The target is a periplasmic divalent cation tolerance protein from Pseudomonadota: MHSQYIQLQVTVNDRKLAEQLIRALLQKRLIACGQCLPKMDSYYQWQGKIAIDEEYLLLLKTRRQHYQAAEQMIIKHHPYETPEIIATDIAVGHKAYLTWIQDET

The starting binder is a 115-residue nanobody: QVQLQESGGGLVQAGGSLRLSCAVSGITSSKYVVYWYRQAPGKQRELVAIIFIEGVTEYADSAKGRFTISRDNTKNTVYLQMDNLKPEDTAVYYCNALAGRRNYWGQGTQVTVSS

A model of the two together, with the target as the first chain:
Amino acid sequence: MHSQYIQLQVTVNDRKLAEQLIRALLQKRLIACGQCLPKMDSYYQWQGKIAIDEEYLLLLKTRRQHYQAAEQMIIKHHPYETPEIIATDIAVGHKAYLTWIQDET
Amino acid sequence: QVQLQESGGGLVQAGGSLRLSCAVSGITSSKYVVYWYRQAPGKQRELVAIIFIEGVTEYADSAKGRFTISRDNTKNTVYLQMDNLKPEDTAVYYCNALAGRRNYWGQGTQVTVSS
């Protein structure tokens, strides 16, 4: 059973890029809301070693029906070859807030 | 290897124009963001303009209306057209490309605006 509401999680390596991605998605009404969290350390496997980079995590609220279009837009604007773009279901939420997500997307 | 080469700097009188170029080599795609920064003596480096992968642009307040950033993906070159130059625009101008997970810097080009 899948919620109609999802939160996308996207990482980027530059704050100005994060701002541009959020603005582009909002302008196309592919998301209702985006947060850019403070700079963080990302640890990951790369070419047989553990790499550490500074990144920003974006939290984006939208409806499930917009996932594919949002993903394509993020890919087009993202300098990574394989960017982190994943979604989780919003299992429950404040009714007025969820209605607002529907109204703004 | 990814390399950036700035050119087009020089001495110009106030009110004049210069066009800076940032030639990007060693990248096989157009998936890179380019930033122009400048640094005057004794000051911190400051952002001037950004051009994103899909061509959207952003400008610092000090550059709006006078500077134009553009890109030619067939030449892998980004330009900064600087019009109505002022003495306070005097600085070393640097381009920076964000490609993949890394930033690449040019060595800078001097712009000097005389009154």
């Amino acid at each position: 059973m899948h919620s109609q509401y999802i939160q996308l999680q996207v990482t980027v390596n530059d704050r100005k890029l994060a701002e541009q991605l959020i603005r582009a998605l909002l302008q196309k009404r592919l998301i209702a809301c985006g947060q850019c969290l403070p700079k963080m350390d990302s640890y990951y496997q790369w070419q047989g070693k553990i790499a550490i980079d500074e990144e920003y995590l974006l939290l984006l609220k939208t409806r499930r029906q917009h996932y594919q279009a949002a993903e394509q837009m993020i890919i087009k604007h993202h300098p990574y070859e394989t960017p982190e773009i994943i979604a989780t279901d919003i299992a429950v939420g404040h009714k007025a807030y969820l209605t607002w997500i529907q109204d703004e997307t | 290897q990814v390399q950036l080469q700035e050119s087009g700097g020089g001495l110009v009188q106030a009110g004049g124009s210069l066009r800076l170029s940032c030639a990007v080599s060693g990248i096989t795609s157009s998936k890179y963001v380019v930033y122009w920064y400048r640094q005057a003596p004794g000051k911190q480096r400051e952002l001037v303009a950004i051009i994103f992968i899909e061509g959207v642009t952003e400008y610092a307040d000090s550059a709006k209306g006078r500077f134009t950033i553009s890109r030619d993906n067939t030449k892998n070159t980004v330009y900064l057209q600087m019009d109505n130059l002022k003495p306070e625009d005097t600085a070393v101008y640097y381009c920076n490309a964000l490609a993949g997970r890394r930033n690449y810097w040019g060595q800078g080009t001097q712009v000097t605006v005389s009154s």

Residues are numbered sequentially along each chain, not by an antibody scheme. The site includes the target's helical Lys16, Leu17 and Gln20, the neighboring Asn13 and Asp14, a stretch from Ile75 to Glu81, and the strand residues Tyr44, Asp53 and Glu55.

Every structure and binding effect here is a computational prediction, not a measurement. Each design is built on, and compared with, the best one so far: the baseline.

How does Lys31Met change affinity for the target? It probably lowers it. The binder's Lys31, in CDR1, hydrogen-bonds to the backbone of target Ile75 and His78. Methionine has no amino group to donate those bonds and only grazes this stretch, which likely explains the loss.

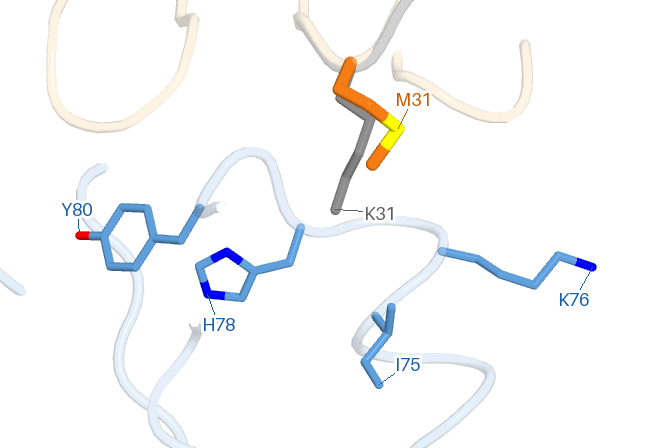
Lys31Met, with the old side chain in gray, the new one in orange, and target Ile75, Lys76, His78 and Tyr80 in blue. Throughout, dashed lines are the polar contacts of just the one model drawn; only those that persist from model to model count as bonds in the text.

Should we worry that Val56Phe might wreck binding? No, it seems to leave predicted binding alone. Val56, in the binder's CDR2, just brushes target Gln20, while phenylalanine rests against both Gln20 and His77. The extra contact brings no clear benefit, so valine stays.

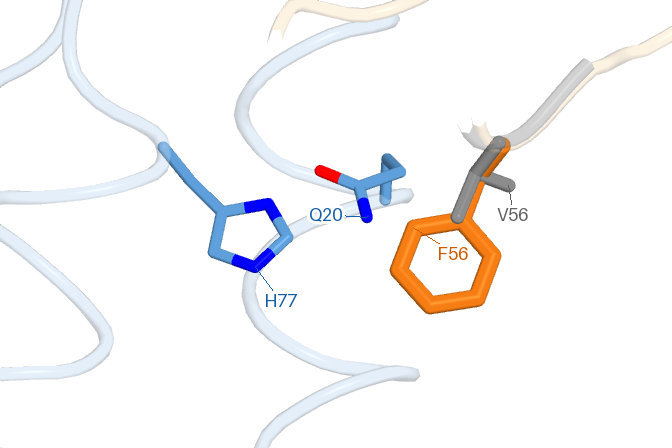
Val56Phe beside target Gln20 and His77.

Does Phe52Thr raise binding? It doesn't; predicted binding falls sharply. The binder's Phe52 lays its ring against target Lys16, Leu17 and Gln20. With threonine, the nanobody cannot be placed reliably, plausibly because a small polar group cannot cover that helix face.

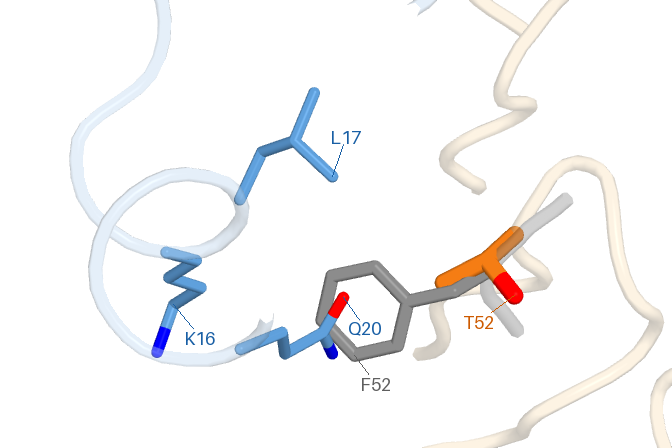
Phe52Thr with target Lys16, Leu17 and Gln20.

Were the binder to carry Phe52Asn, how would it fare? Likely far worse than the baseline. Again, no trustworthy binding mode emerges. Asparagine's amide is flat, but it is a short, polar substitute for the ring lying on the target helix.

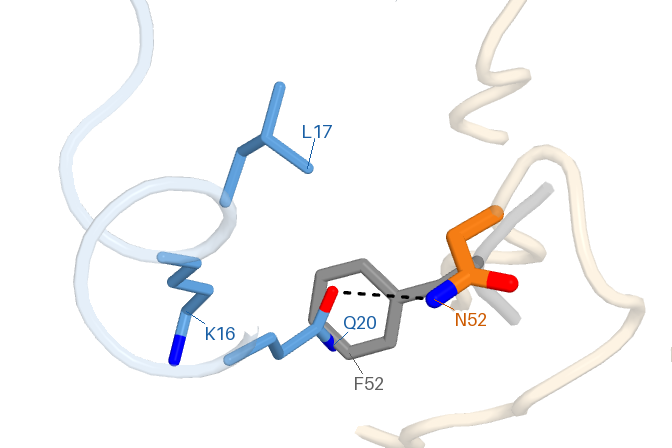
Phe52Asn with target Lys16, Leu17 and Gln20.

Is Glu54Thr + Gly100Ser expected to enhance or reduce affinity? Neither, according to the prediction, so the pair is dropped. In CDR2, threonine sits against target Lys76 and His77 just as glutamate does. In CDR3, serine keeps glycine's backbone hydrogen bond to target Asn13 but loses the one to Pro79. The mutations could both be neutral, or they could cancel.

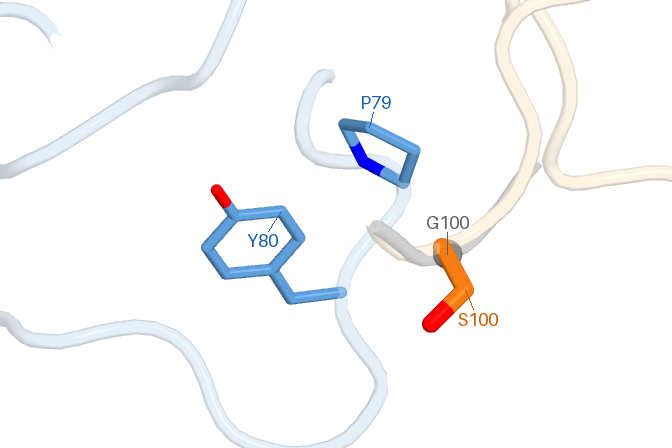
Gly100Ser near target Pro79 and Tyr80.

Could Phe52Leu cost the binder some of its grip? Yes, the predicted grip loosens greatly, and the complex has no dependable arrangement. Leucine is hydrophobic too, so covering target Lys16, Leu17 and Gln20 seems to depend on the ring's size or shape as well.

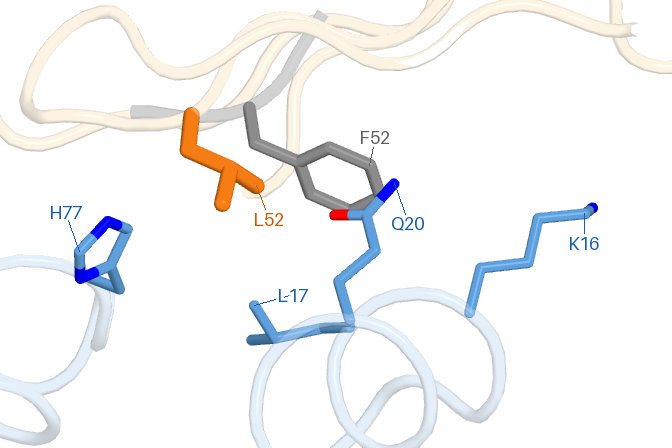
Phe52Leu with target Lys16, Leu17, Gln20 and His77.

How does Glu54Thr alone change affinity? It probably raises it, and this design becomes the baseline. The position still touches target Lys76 and His77, while binder Lys31 gains contact with target Pro79. A compact side chain may fit better here, though the contacts don't settle why. The result also suggests that Gly100Ser offset this benefit earlier.

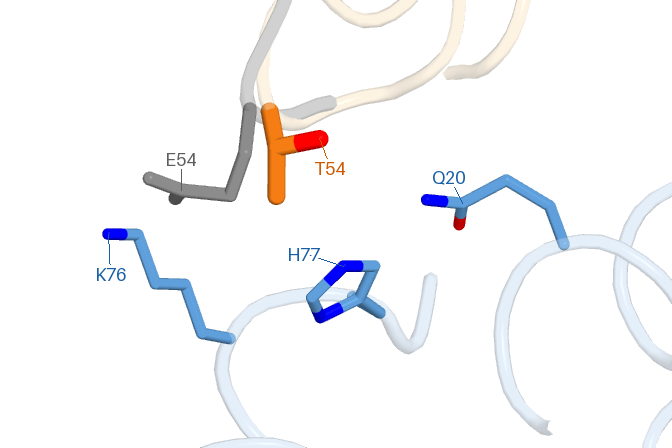
Glu54Thr beside target Gln20, Lys76 and His77.

Is there reason to fear that Asn103Arg will spoil binding? No, it is predicted to enhance it. Asn103, in the binder's CDR3, has no steady partner, whereas the longer, positive arginine forms a salt bridge with target Asp14, the likely source of the gain. Elsewhere, binder Tyr35 picks up target Lys16, and binder Lys31 loses its contact with target Pro79. Arg103 joins Thr54 in the baseline.

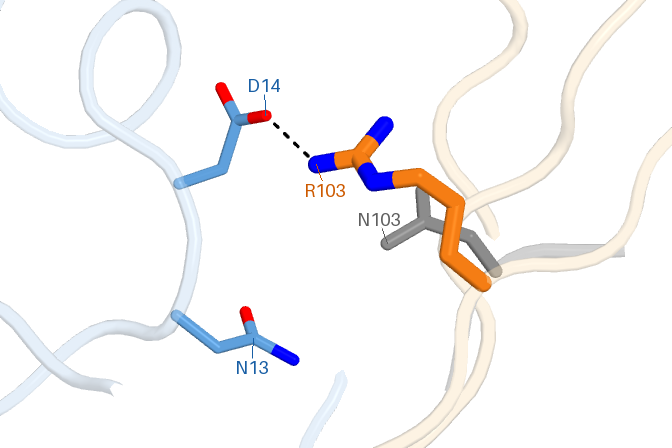
Asn103Arg beside target Asn13 and Asp14.

Does Phe52Leu raise binding on this new baseline? It doesn't; modelled binding again drops steeply. This time the contacts can be read: leucine reaches target Gln20 but loses Lys16 and Leu17, supporting the idea that the ring is needed to span the helix. A new hydrogen bond from binder Glu58 to target Gln20 does not compensate.

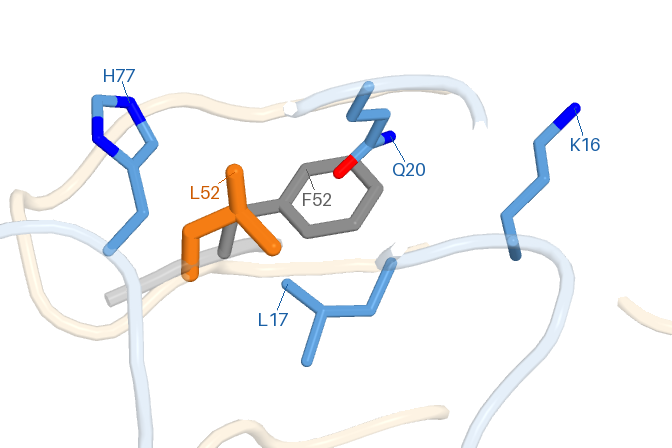
Phe52Leu among target Lys16, Leu17, Gln20 and His77.

How would the binder fare with Leu98Phe? Likely worse than the baseline. Its CDR3 leucine nestles against target Asn13, Asp14 and Pro79, and phenylalanine loses the Pro79 contact. A rigid ring may fit between these target loops less well than a branched side chain.

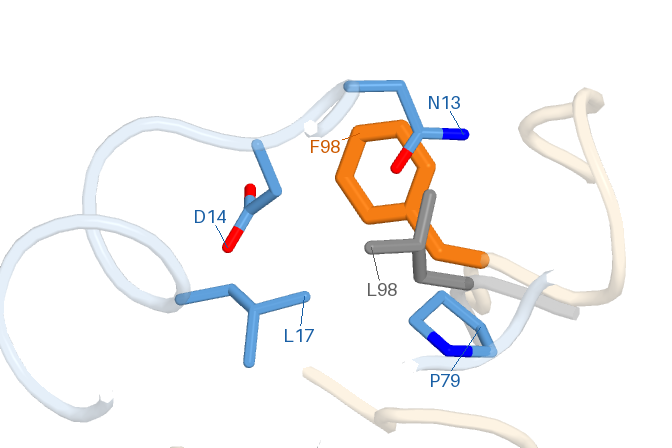
Leu98Phe with target Asn13, Asp14, Leu17 and Pro79.

Should Tyr35Glu + Thr54Ser strengthen or weaken affinity? It is expected to do neither, and the baseline stands. Binder Tyr35 hydrogen-bonds to target Asp14 and touches Lys16. Glutamate instead puts a negative charge near Asp14 and forms a salt bridge with Lys16, while binder Glu58 loses its own bridge to that lysine.

The new serine keeps target His77, gives up Lys76 and hydrogen-bonds to Gln20. Binder Ile53 gains contact with target His77, binder Gly100 bonds to the backbone of target Pro79, and binder Arg103 ends up near the like-charged target Lys16. These gains and losses may roughly balance.

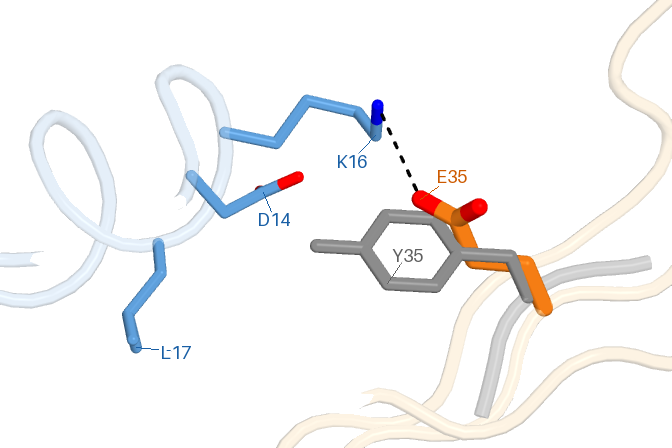
Tyr35Glu beside target Asp14, Lys16 and Leu17.

Could Val56Arg + Arg101Gly weaken the binder's hold? Yes, the predicted hold is far weaker, with no convincing placement on the target. In the baseline, binder Val56 touches target Gln20, while binder Arg101 lies against target Tyr44 and Tyr80 and forms salt bridges with Asp53 and Glu55. Glycine can do none of this, making it the natural suspect, although neither mutation is tested alone.

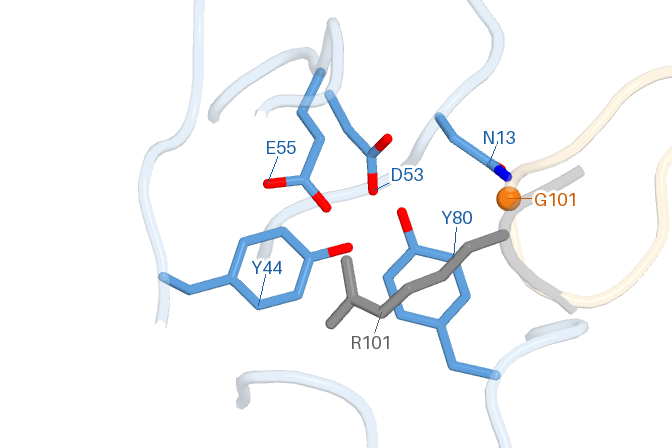
Arg101Gly, laid onto the earlier design's pose, with target Asn13, Tyr44, Asp53, Glu55 and Tyr80.

What does Thr54Tyr do to affinity? It probably lowers it. Tyrosine touches target Lys76 and His77 as threonine does, and binder Gly100 even gains a backbone hydrogen bond with target Pro79. The contacts don't explain the decline, though the ring may be too bulky here.

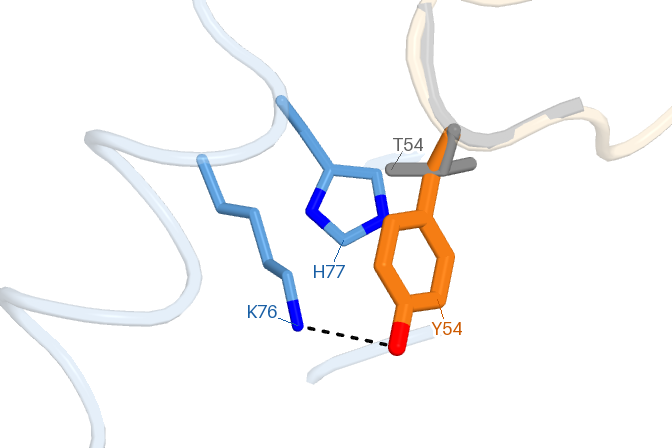
Thr54Tyr beside target Lys76 and His77.

Should we worry about Val33Ile + Val56Asp harming binding? No, the pair is predicted to improve it, and both mutations enter the baseline. In CDR1, valine has no steady contact, but the slightly longer isoleucine reaches the hydrophobic target Leu17. In CDR2, aspartate turns simple contact with target Gln20 into a hydrogen bond.

Binder Lys31 also regains target Pro79, and binder Arg101 adds a hydrogen bond to target Tyr80. Meanwhile, binder Tyr35 and Leu98 lose contact with target Lys16 and Pro79, respectively. Either mutation, or both, could be behind the gain.

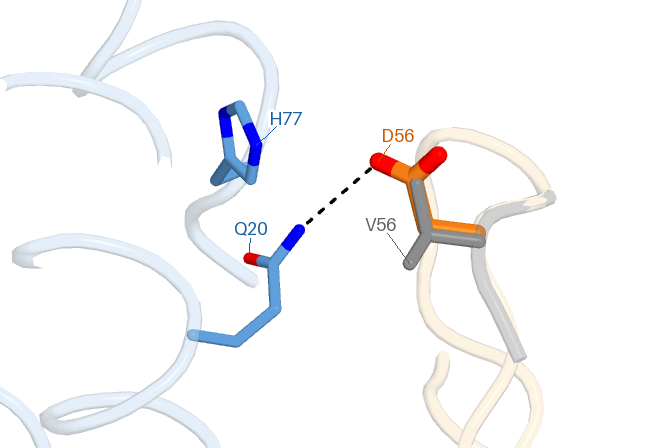
Val56Asp beside target Gln20 and His77.

Does Thr54His raise binding? It doesn't; it is predicted to lower it. Contact with target Lys76 and His77 persists, so no lost interaction accounts for the result. As with tyrosine, a ring fares worse than threonine, hinting at a preference for something compact.

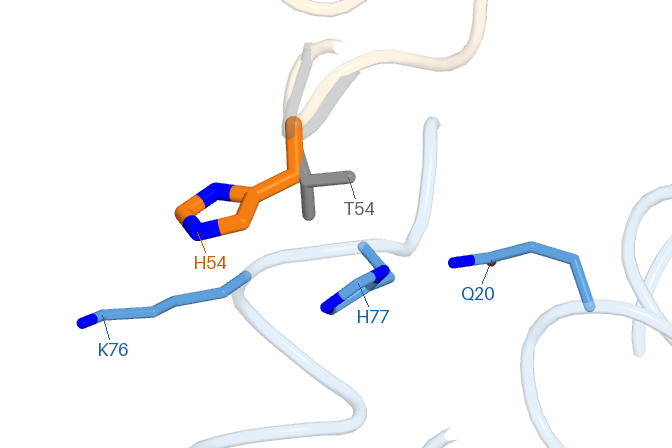
Thr54His beside target Gln20, Lys76 and His77.

Were the binder to carry Arg102Lys, how would it compare? Likely on par with the baseline. Neither side chain makes steady contact with the target from this CDR3 position, and the positive charge is preserved. Arginine stays.

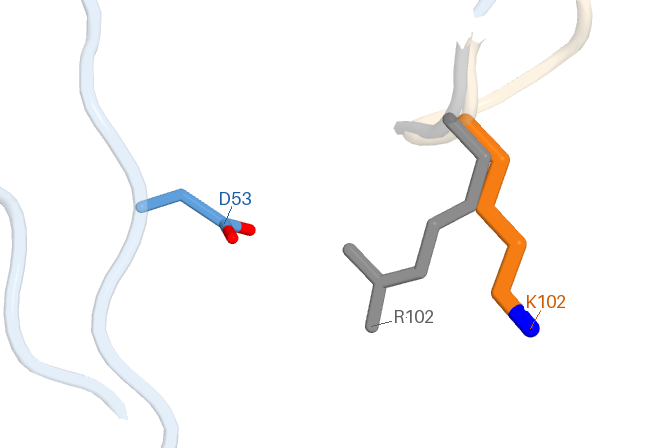
Arg102Lys shown with target Asp53.

Is Phe52Lys expected to enhance or reduce affinity? It is expected to reduce it greatly, and the binding mode becomes uncertain. A flexible, charged chain is presumably another poor substitute for the ring on target Lys16, Leu17 and Gln20, and it may also be repelled by Lys16.

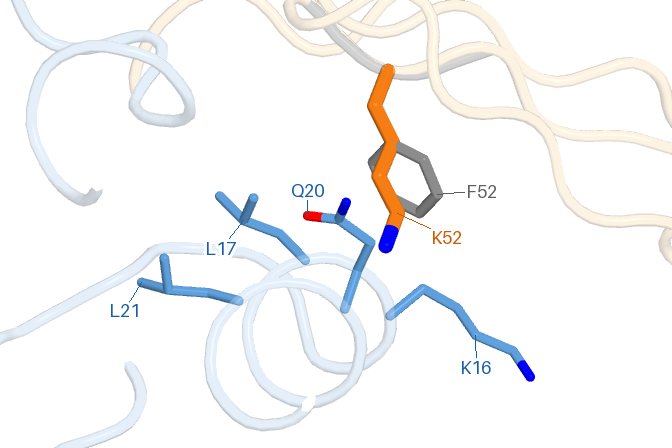
Phe52Lys, laid onto the earlier design's pose, with target Lys16, Leu17, Gln20 and Leu21.

The best design overall carries Val33Ile + Glu54Thr + Val56Asp + Asn103Arg. Its interface is modelled with confidence, and it is predicted to bind far better than the starting nanobody.

Its sequence is: QVQLQESGGGLVQAGGSLRLSCAVSGITSSKYIVYWYRQAPGKQRELVAIIFITGDTEYADSAKGRFTISRDNTKNTVYLQMDNLKPEDTAVYYCNALAGRRRYWGQGTQVTVSS

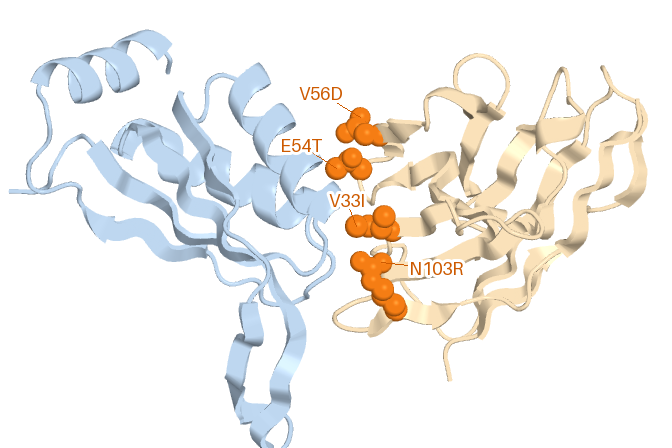
The whole final complex, with the target in pale blue, the binder in pale orange, and side chains that differ from the start as orange spheres.

So what does this target want from a binder? Above all, the predictions favor phenylalanine at binder position 52, spread across target Lys16, Leu17 and Gln20. They also favor Lys31 for bonding to the target backbone around His78, and Arg103 for pairing with target Asp14. Binder Arg101, facing the target's acidic Asp53 and Glu55, looks worth keeping, as do binder Tyr35 and Glu58 opposite target Asp14 and Lys16, though none of these is tested alone.

Around them, the predictions prefer modest side chains on the binder: threonine at 54, leucine at 98, and the combination of a hydrophobic isoleucine at 33 with a hydrogen-bonding aspartate at 56. They argue against small polar, aliphatic or positive replacements at 52, losing the hydrogen-bond donor at 31, and adding rings at 54 or 98.